Redesigning a nanobody against the sigma factor SigB

A phenylalanine lies amid the helices of this site on SigB, an RNA polymerase sigma factor from Bacillota, with isoleucines nearby and acidic residues around them. The structures here are modelled, so every effect on binding is a prediction, not a measurement.

Target sequence: MSSASNKQLELWRQYTDTKNPAIKEQLIIEYSNIVKYIAGRLSIYFGSNVEYDDLIGYGIFGLIDAIEKFDINKGVKFETYASLRIRGSIIDSIRELDWVPSP

Starting nanobody: DVQLVESGGGLVHPGGSLRLSCAASGRTSSLKVMGWFRQAPGKDREFVAAIFLIRGNTYYADSVQGRFTISRDNDKNSVYLQMNSLKPEDTAVYYCAAGKSAALFILIEQYGYWGRGTQVTVSS

Modelled complex:
Amino acid sequence: MSSASNKQLELWRQYTDTKNPAIKEQLIIEYSNIVKYIAGRLSIYFGSNVEYDDLIGYGIFGLIDAIEKFDINKGVKFETYASLRIRGSIIDSIRELDWVPSP
Amino acid sequence: DVQLVESGGGLVHPGGSLRLSCAASGRTSSLKVMGWFRQAPGKDREFVAAIFLIRGNTYYADSVQGRFTISRDNDKNSVYLQMNSLKPEDTAVYYCAAGKSAALFILIEQYGYWGRGTQVTVSS
């Protein structure tokens, strides 16, 4: 599932060369299915107390961070790198919402 | 049934500052995200900044990062855009927008409610 396409490789080359915000937006759209997948799994894990669309939004912060920090030349698949950051961003956001103050 | 009203636009010299306000009224309890978009003459409307209404997370377009700050009033459904170090390329009509979903909040299509806009002009 997580293999780069020719479109993905071209977007990455353009983004690396220019850091163009429009290309960054295209990368976000191109990889948004990873965010939806991870959010969906975590939504099942956390149950009905968490809205799916909110998890997607929190995951998009993680995806953006991954796009900005990823080095296409390091030989690691972007999807593998991004998945860790997306999951972390969602979980961190949920933990802050679920915080319970100690007496 | 959400109404958005922008204010605070105007004319400013390069390097100056402006603060935009957007007041949301009506059935605002379902809103998840508010943000600012802008449309320069001859260009498409583009994303500027967004704030998540529950947690307060913020995101900025690269062109304004470090210069603009979006914030909100916790007691009101109002958001603000503090614009510092303004440049002539910041000249645009600025629109407040709001949405019921935070998913893909950088995309204009996610926002169902819009203000009429306020003009910001940065003259050299």

Numbering runs sequentially along each chain, without an antibody scheme. Every swap is in the binder, and each variant is built on and compared with the reference, the best design so far.

1. Problem: Do Asn57→Val and Phe105→Leu undermine what the reference does well? Solution: Yes, severely, in the prediction. Asn57 in CDR2 rests on the target's Phe61, and Phe105 in CDR3 covers target Ile60 and Phe61. The variant has no reliable docking position, and blame cannot be assigned to either swap.

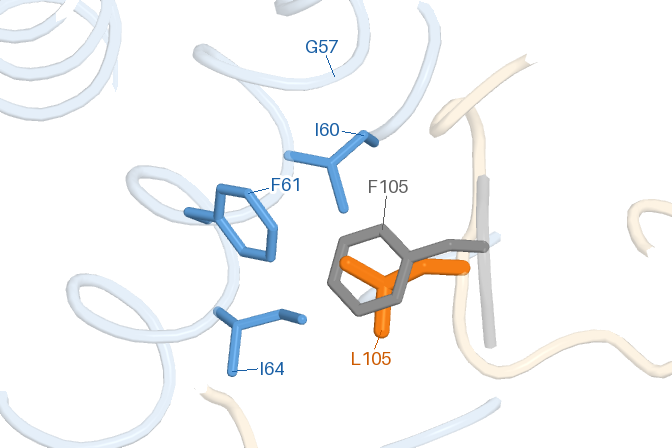
Phe105→Leu near target Gly57, Ile60, Phe61 and Ile64, with the old side chain gray, the new one orange and target residues blue. These views use one predicted model apiece and draw its polar contacts as dashes; the text counts only contacts that most of the models share.

2. Problem: Is there any binding benefit from Phe105→Gly? Solution: None, it is a large predicted liability. Glycine removes the ring that lies against target Ile60 and Phe61, and no convincing complex emerges. That hydrophobic patch probably needs a substantial side chain over it.

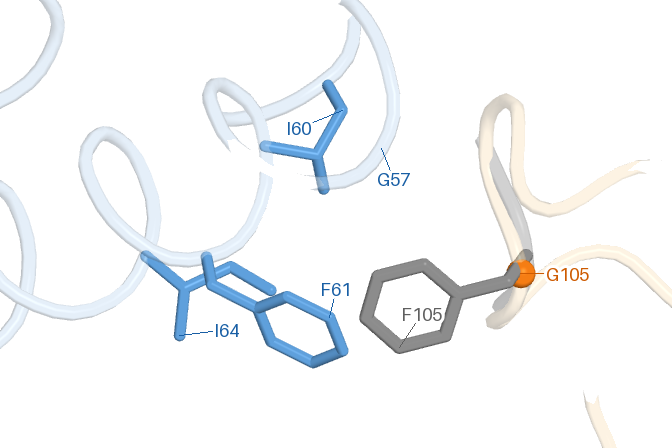
Phe105→Gly beside target Ile60 and Phe61.

3. Problem: Is the variant with Ile54→Arg and Ala102→Thr a stronger or weaker binder? Solution: Stronger, as modelled. Ile54 in CDR2 only grazes target Leu97, whereas arginine forms a salt bridge with the target's Asp54. Ala102 in CDR3 brushes target Asp53 and Gly57, while threonine hydrogen-bonds to the Asp53 backbone. Binder Ala103 loses its packing on Asp53. Either new polar contact could explain the gain, and both swaps enter the reference.

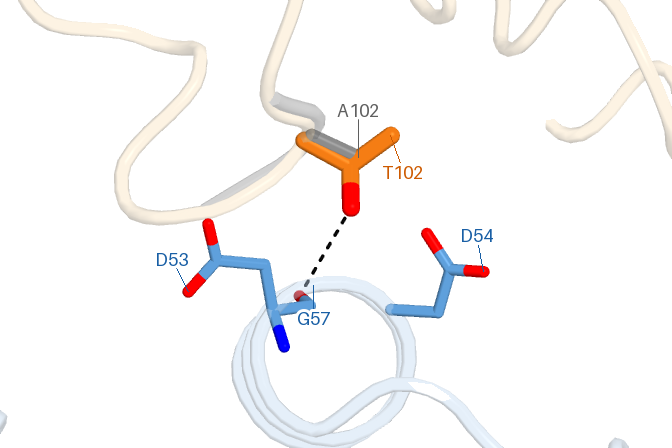
Ala102→Thr near target Asp53, Asp54 and Gly57.

4. Problem: Determine whether binding rises after Arg55→Gln and Phe105→Asn. Solution: No, predicted binding falls sharply. Arg55 in CDR2 lies along target Tyr58, Ser93, Glu96 and Leu97, bonding to the Ser93 backbone and pairing with Glu96's charge. Glutamine is neutral, and asparagine is a small, polar substitute for the ring on target Ile60 and Phe61. No dependable pose remains, and either swap could be responsible.

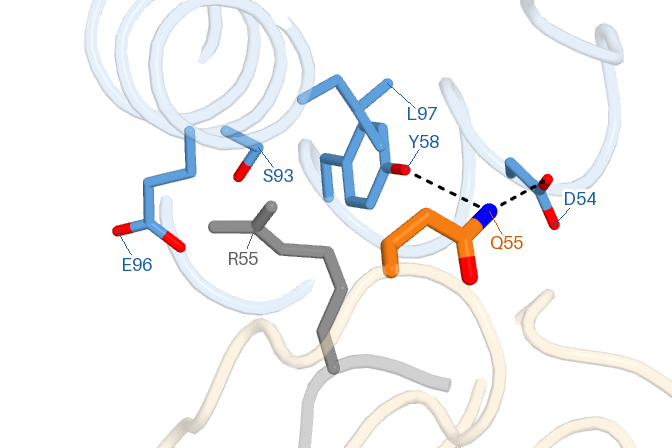
Arg55→Gln near target Tyr58, Ser93, Glu96 and Leu97.

5. Problem: Does Asn57→Arg undermine the reference? Solution: No, it is predicted to keep pace. Both side chains lean on target Phe61, and the added charge finds no partner, which may explain the tie. The reference keeps Asn57.

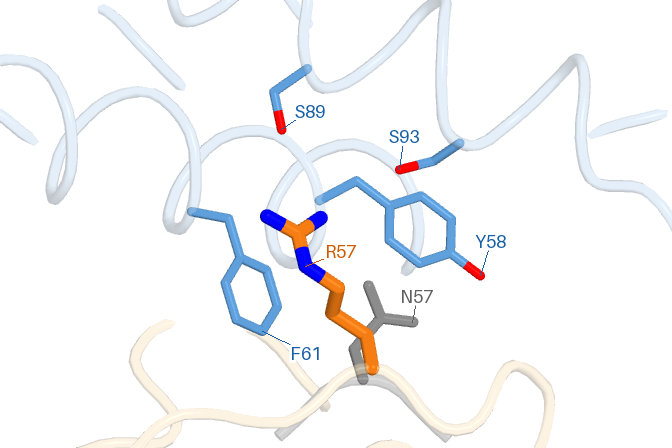
Asn57→Arg near target Tyr58 and Phe61.

6. Problem: Do Phe52→Pro and Arg55→Gly bring any benefit? Solution: None, they are a heavy computed liability. Phe52 in CDR2 sits against target Gly57, Tyr58 and Phe61, while Arg55 reaches from Tyr58 to Glu96 and Leu97. Removing both large side chains leaves no credible pose. Proline and glycine may also distort the loop.

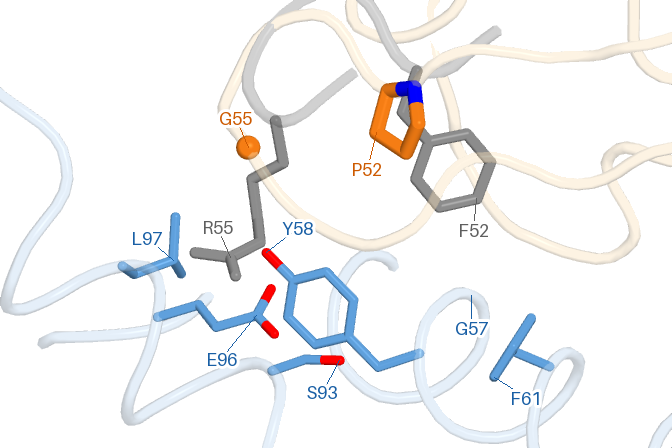
Phe52→Pro and Arg55→Gly near target Tyr58, Phe61, Glu96 and Leu97.

7. Problem: Is the Phe105→Trp variant stronger or weaker? Solution: Stronger, by prediction. Tryptophan keeps the contact with target Ile60 and Phe61, extends to Gly57 and Ile64, and hydrogen-bonds to the Gly57 backbone. A target glycine plausibly leaves room for the broad ring and its NH donor. Binder Thr102 gains a hydrogen bond to target Asp54, and binder Ala103 packs on Asp53 again. Binder Arg54 loses its salt bridge, and binder Glu109 nears the like-charged target Glu25. Trp105 joins the reference.

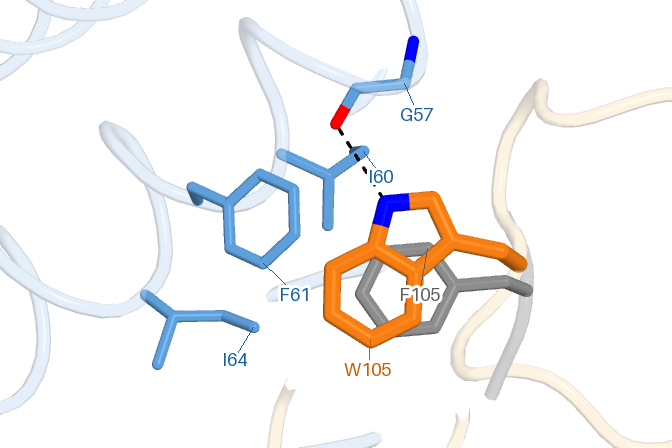
Phe105→Trp among target Gly57, Ile60, Phe61 and Ile64.

8. Problem: Determine whether binding rises after Arg55→Leu and Asn57→Arg. Solution: Yes, it rises in the model. Arg55 hydrogen-bonds to target Tyr58 and the Ser93 backbone and packs on Tyr58 and Leu97. Leucine drops the bonds and nestles against Tyr58, Glu96 and Leu97, while position 57 stays on target Phe61. Binder Lys32 and Arg54 gain packing on target Asp54 and Leu97 respectively, and binder Tyr59 loses a hydrogen bond to target Glu68. Arg57 alone was neutral on an earlier reference, which hints that position 55 matters more. Both swaps are carried forward.

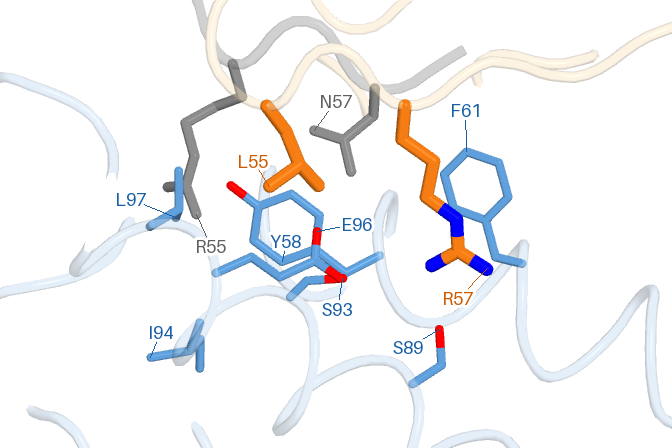
Arg55→Leu and Asn57→Arg near target Tyr58, Phe61, Glu96 and Leu97.

9. Problem: Do Tyr59→Trp and Leu104→Ile undermine the reference? Solution: Yes, they lower predicted binding. Tyr59 touches target Ile64, and tryptophan adds Phe61. In CDR3, isoleucine meets target Ile60 just as leucine does. These contacts do not explain the loss, and neither swap is kept.

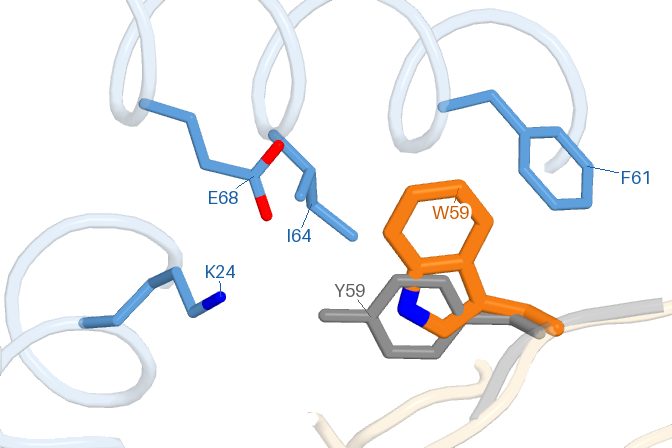
Tyr59→Trp near target Phe61 and Ile64.

10. Problem: Is there any benefit from Lys32→Gly and Leu107→Phe? Solution: None, the pair is a modelled liability. Glycine gives up the CDR1 lysine's salt bridges to target Glu51 and Asp54. Phenylalanine adds target Ile28 to leucine's contacts with Glu25 and Ile29. The binder shifts: its Phe52 trades target Phe61 for Asp54, its Arg54 leaves target Leu97 for Glu51 and Asp54, and its Leu55 loses target Glu96. Lost charge pairing or added bulk could drive the move.

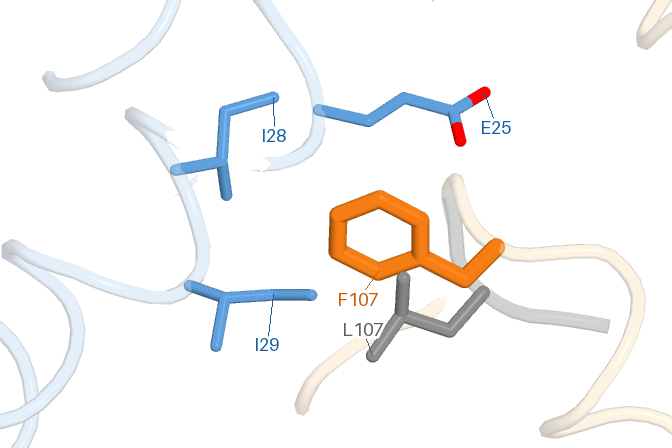
Leu107→Phe against target Glu25, Ile28 and Ile29.

11. Problem: Is the variant with Tyr59→Trp and Leu107→Glu stronger or weaker? Solution: Much weaker, as computed. Trp59 again spans target Phe61 and Ile64. Glu107 keeps target Ile29 but loses Glu25. Since variant 9 shares Trp59 and suffers less, the glutamate is suspect, as it puts negative charge near an acidic residue and against a nonpolar one.

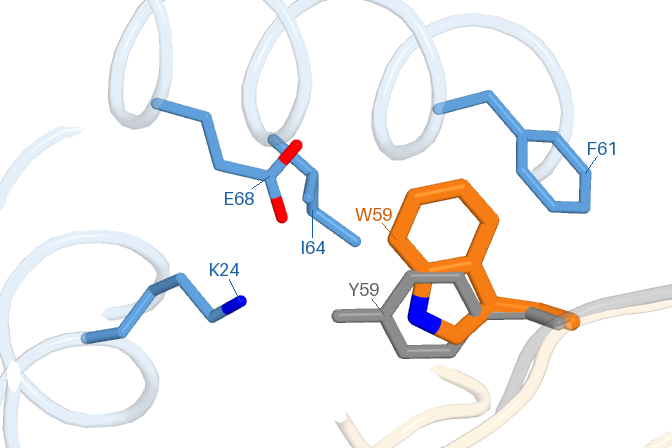
Tyr59→Trp near target Lys24, Phe61, Ile64 and Glu68.

12. Problem: Determine whether binding rises after Leu55→Asp. Solution: No, the prediction stays about flat. Aspartate keeps target Leu97, loses Glu96 and replaces packing on Tyr58 with a hydrogen bond. Binder Lys32 also stops packing on target Asp54. The new bond may offset the losses, so this position apparently need not be hydrophobic. Leu55 stays.

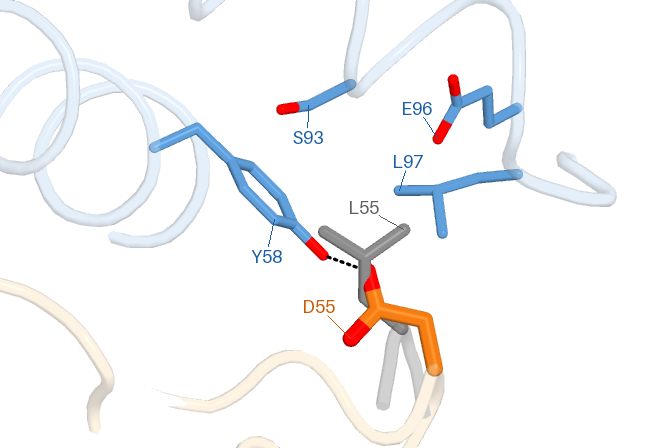
Leu55→Asp near target Tyr58, Glu96 and Leu97.

13. Problem: Does Ile106→Arg undermine the reference? Solution: Yes, predicted binding suffers. Arginine keeps isoleucine's contact with target Ile28 and adds a salt bridge to Glu25. However, binder Leu104 comes off target Ile60, and binder Leu107 comes off target Ile29. The charge pair seems not to repay the disturbed CDR3 packing, so Ile106 stays.

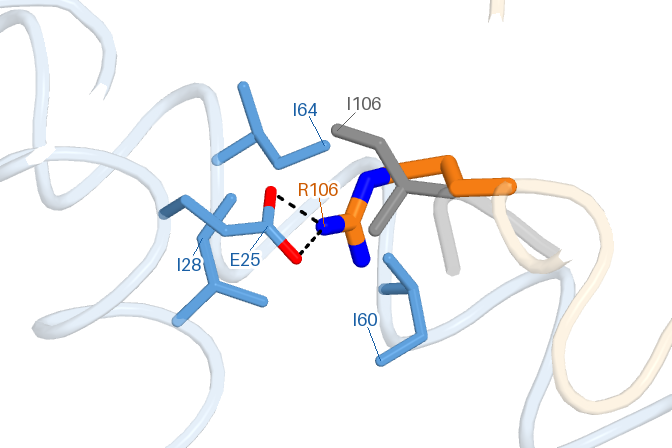
Ile106→Arg near target Glu25 and Ile28.

14. Problem: Is there any benefit from Phe52→Glu and Leu104→Val? Solution: None, they are a major predicted liability. Glutamate makes no lasting contact where phenylalanine meets target Gly57, Tyr58 and Phe61. Valine only skims target Ile28, Ser32 and Ile60, where leucine sits firmly on Ile60. Binder Lys32 and Tyr59 also lose packing on target Asp54 and Ile64 respectively. Each swap plausibly uncovers nonpolar surface, but their shares are unknown.

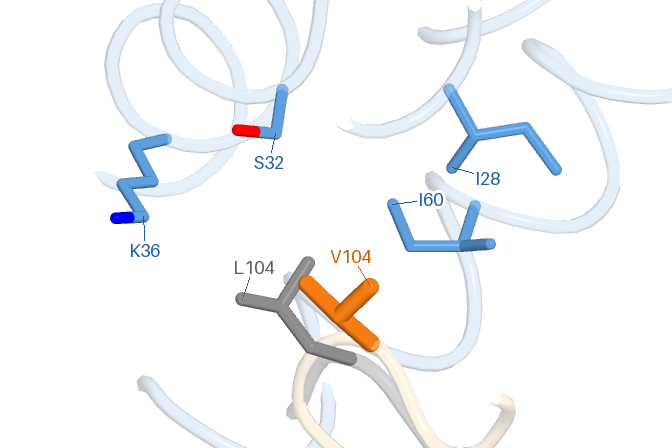
Leu104→Val near target Ile28, Ser32 and Ile60.

15. Problem: Is the Phe52→Leu variant stronger or weaker? Solution: Stronger, according to the model. Leucine retains target Tyr58 and Phe61 but lets go of Gly57, and binder Lys32 loses packing on target Asp54. Fewer contacts do not explain a gain, though a smaller nonpolar side chain may fit more easily beside binder Trp105, which also touches Gly57. Leu52 enters the reference.

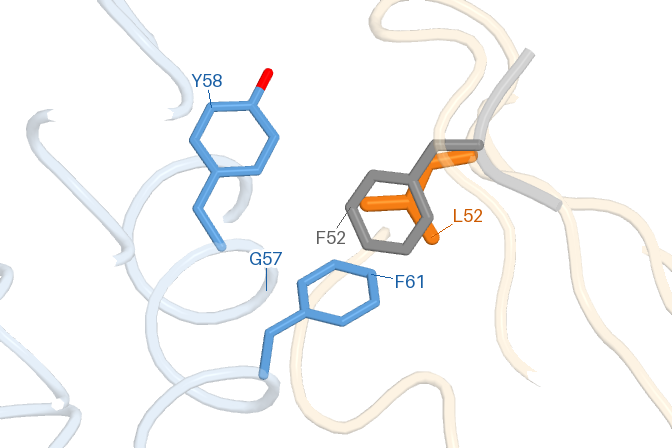
Phe52→Leu near target Gly57, Tyr58 and Phe61.

16. Problem: Determine whether binding rises after Lys32→Asn and Trp105→Tyr. Solution: No, computed binding falls steeply. Asparagine loses the salt bridges to target Glu51 and Asp54 and finds no stable partner. Tyrosine still touches target Gly57 and Ile60, but loses packing on Phe61 and Ile64, and its hydrogen bond goes to the backbone of Phe61 instead of Gly57. Both losses may contribute, and the reference stands.

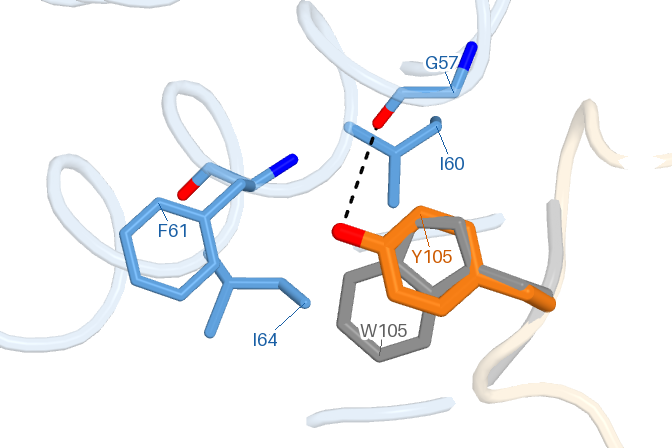
Trp105→Tyr among target Gly57, Ile60, Phe61 and Ile64.

The best design overall is variant 15, which carries Phe52→Leu, Ile54→Arg, Arg55→Leu, Asn57→Arg, Ala102→Thr and Phe105→Trp. It is predicted to bind far better than the start, with a confidently modelled interface.

Final nanobody: DVQLVESGGGLVHPGGSLRLSCAASGRTSSLKVMGWFRQAPGKDREFVAAILLRLGRTYYADSVQGRFTISRDNDKNSVYLQMNSLKPEDTAVYYCAAGKSTALWILIEQYGYWGRGTQVTVSS

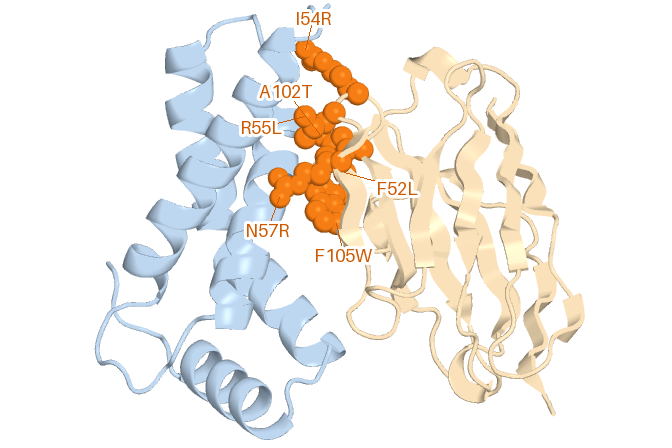
The final complex, with the target pale blue, the binder pale orange and side chains that differ from the start as orange spheres.

What does this target want from a binder? The predictions favor tryptophan at binder position 105, covering target Gly57, Ile60, Phe61 and Ile64 and bonding to the backbone. They favor leucine over phenylalanine at 52, against target Tyr58 and Phe61. Binder Leu104, Ile106 and Leu107 supply aliphatic packing on target Ile60, Ile28 and Ile29 respectively, and binder Tyr59 covers target Ile64.

At the acidic edge, the favored designs pair binder Lys32 with target Glu51 and Asp54, and use binder Ser101 and Thr102 to hydrogen-bond around target Asp53 and Asp54. Binder Arg54 ends up resting on target Leu97. Position 55 accepts leucine or aspartate, and position 57 asparagine or arginine.

The predictions argue against glycine at 105 and arginine at 106. With less certainty, because these swaps come only in pairs, they also disfavor other residues smaller than tryptophan at 105, removing Lys32, acids at 52 or 107, proline at 52, tryptophan at 59 and beta-branched residues at 104. An added salt bridge is not expected to help if it costs hydrophobic packing.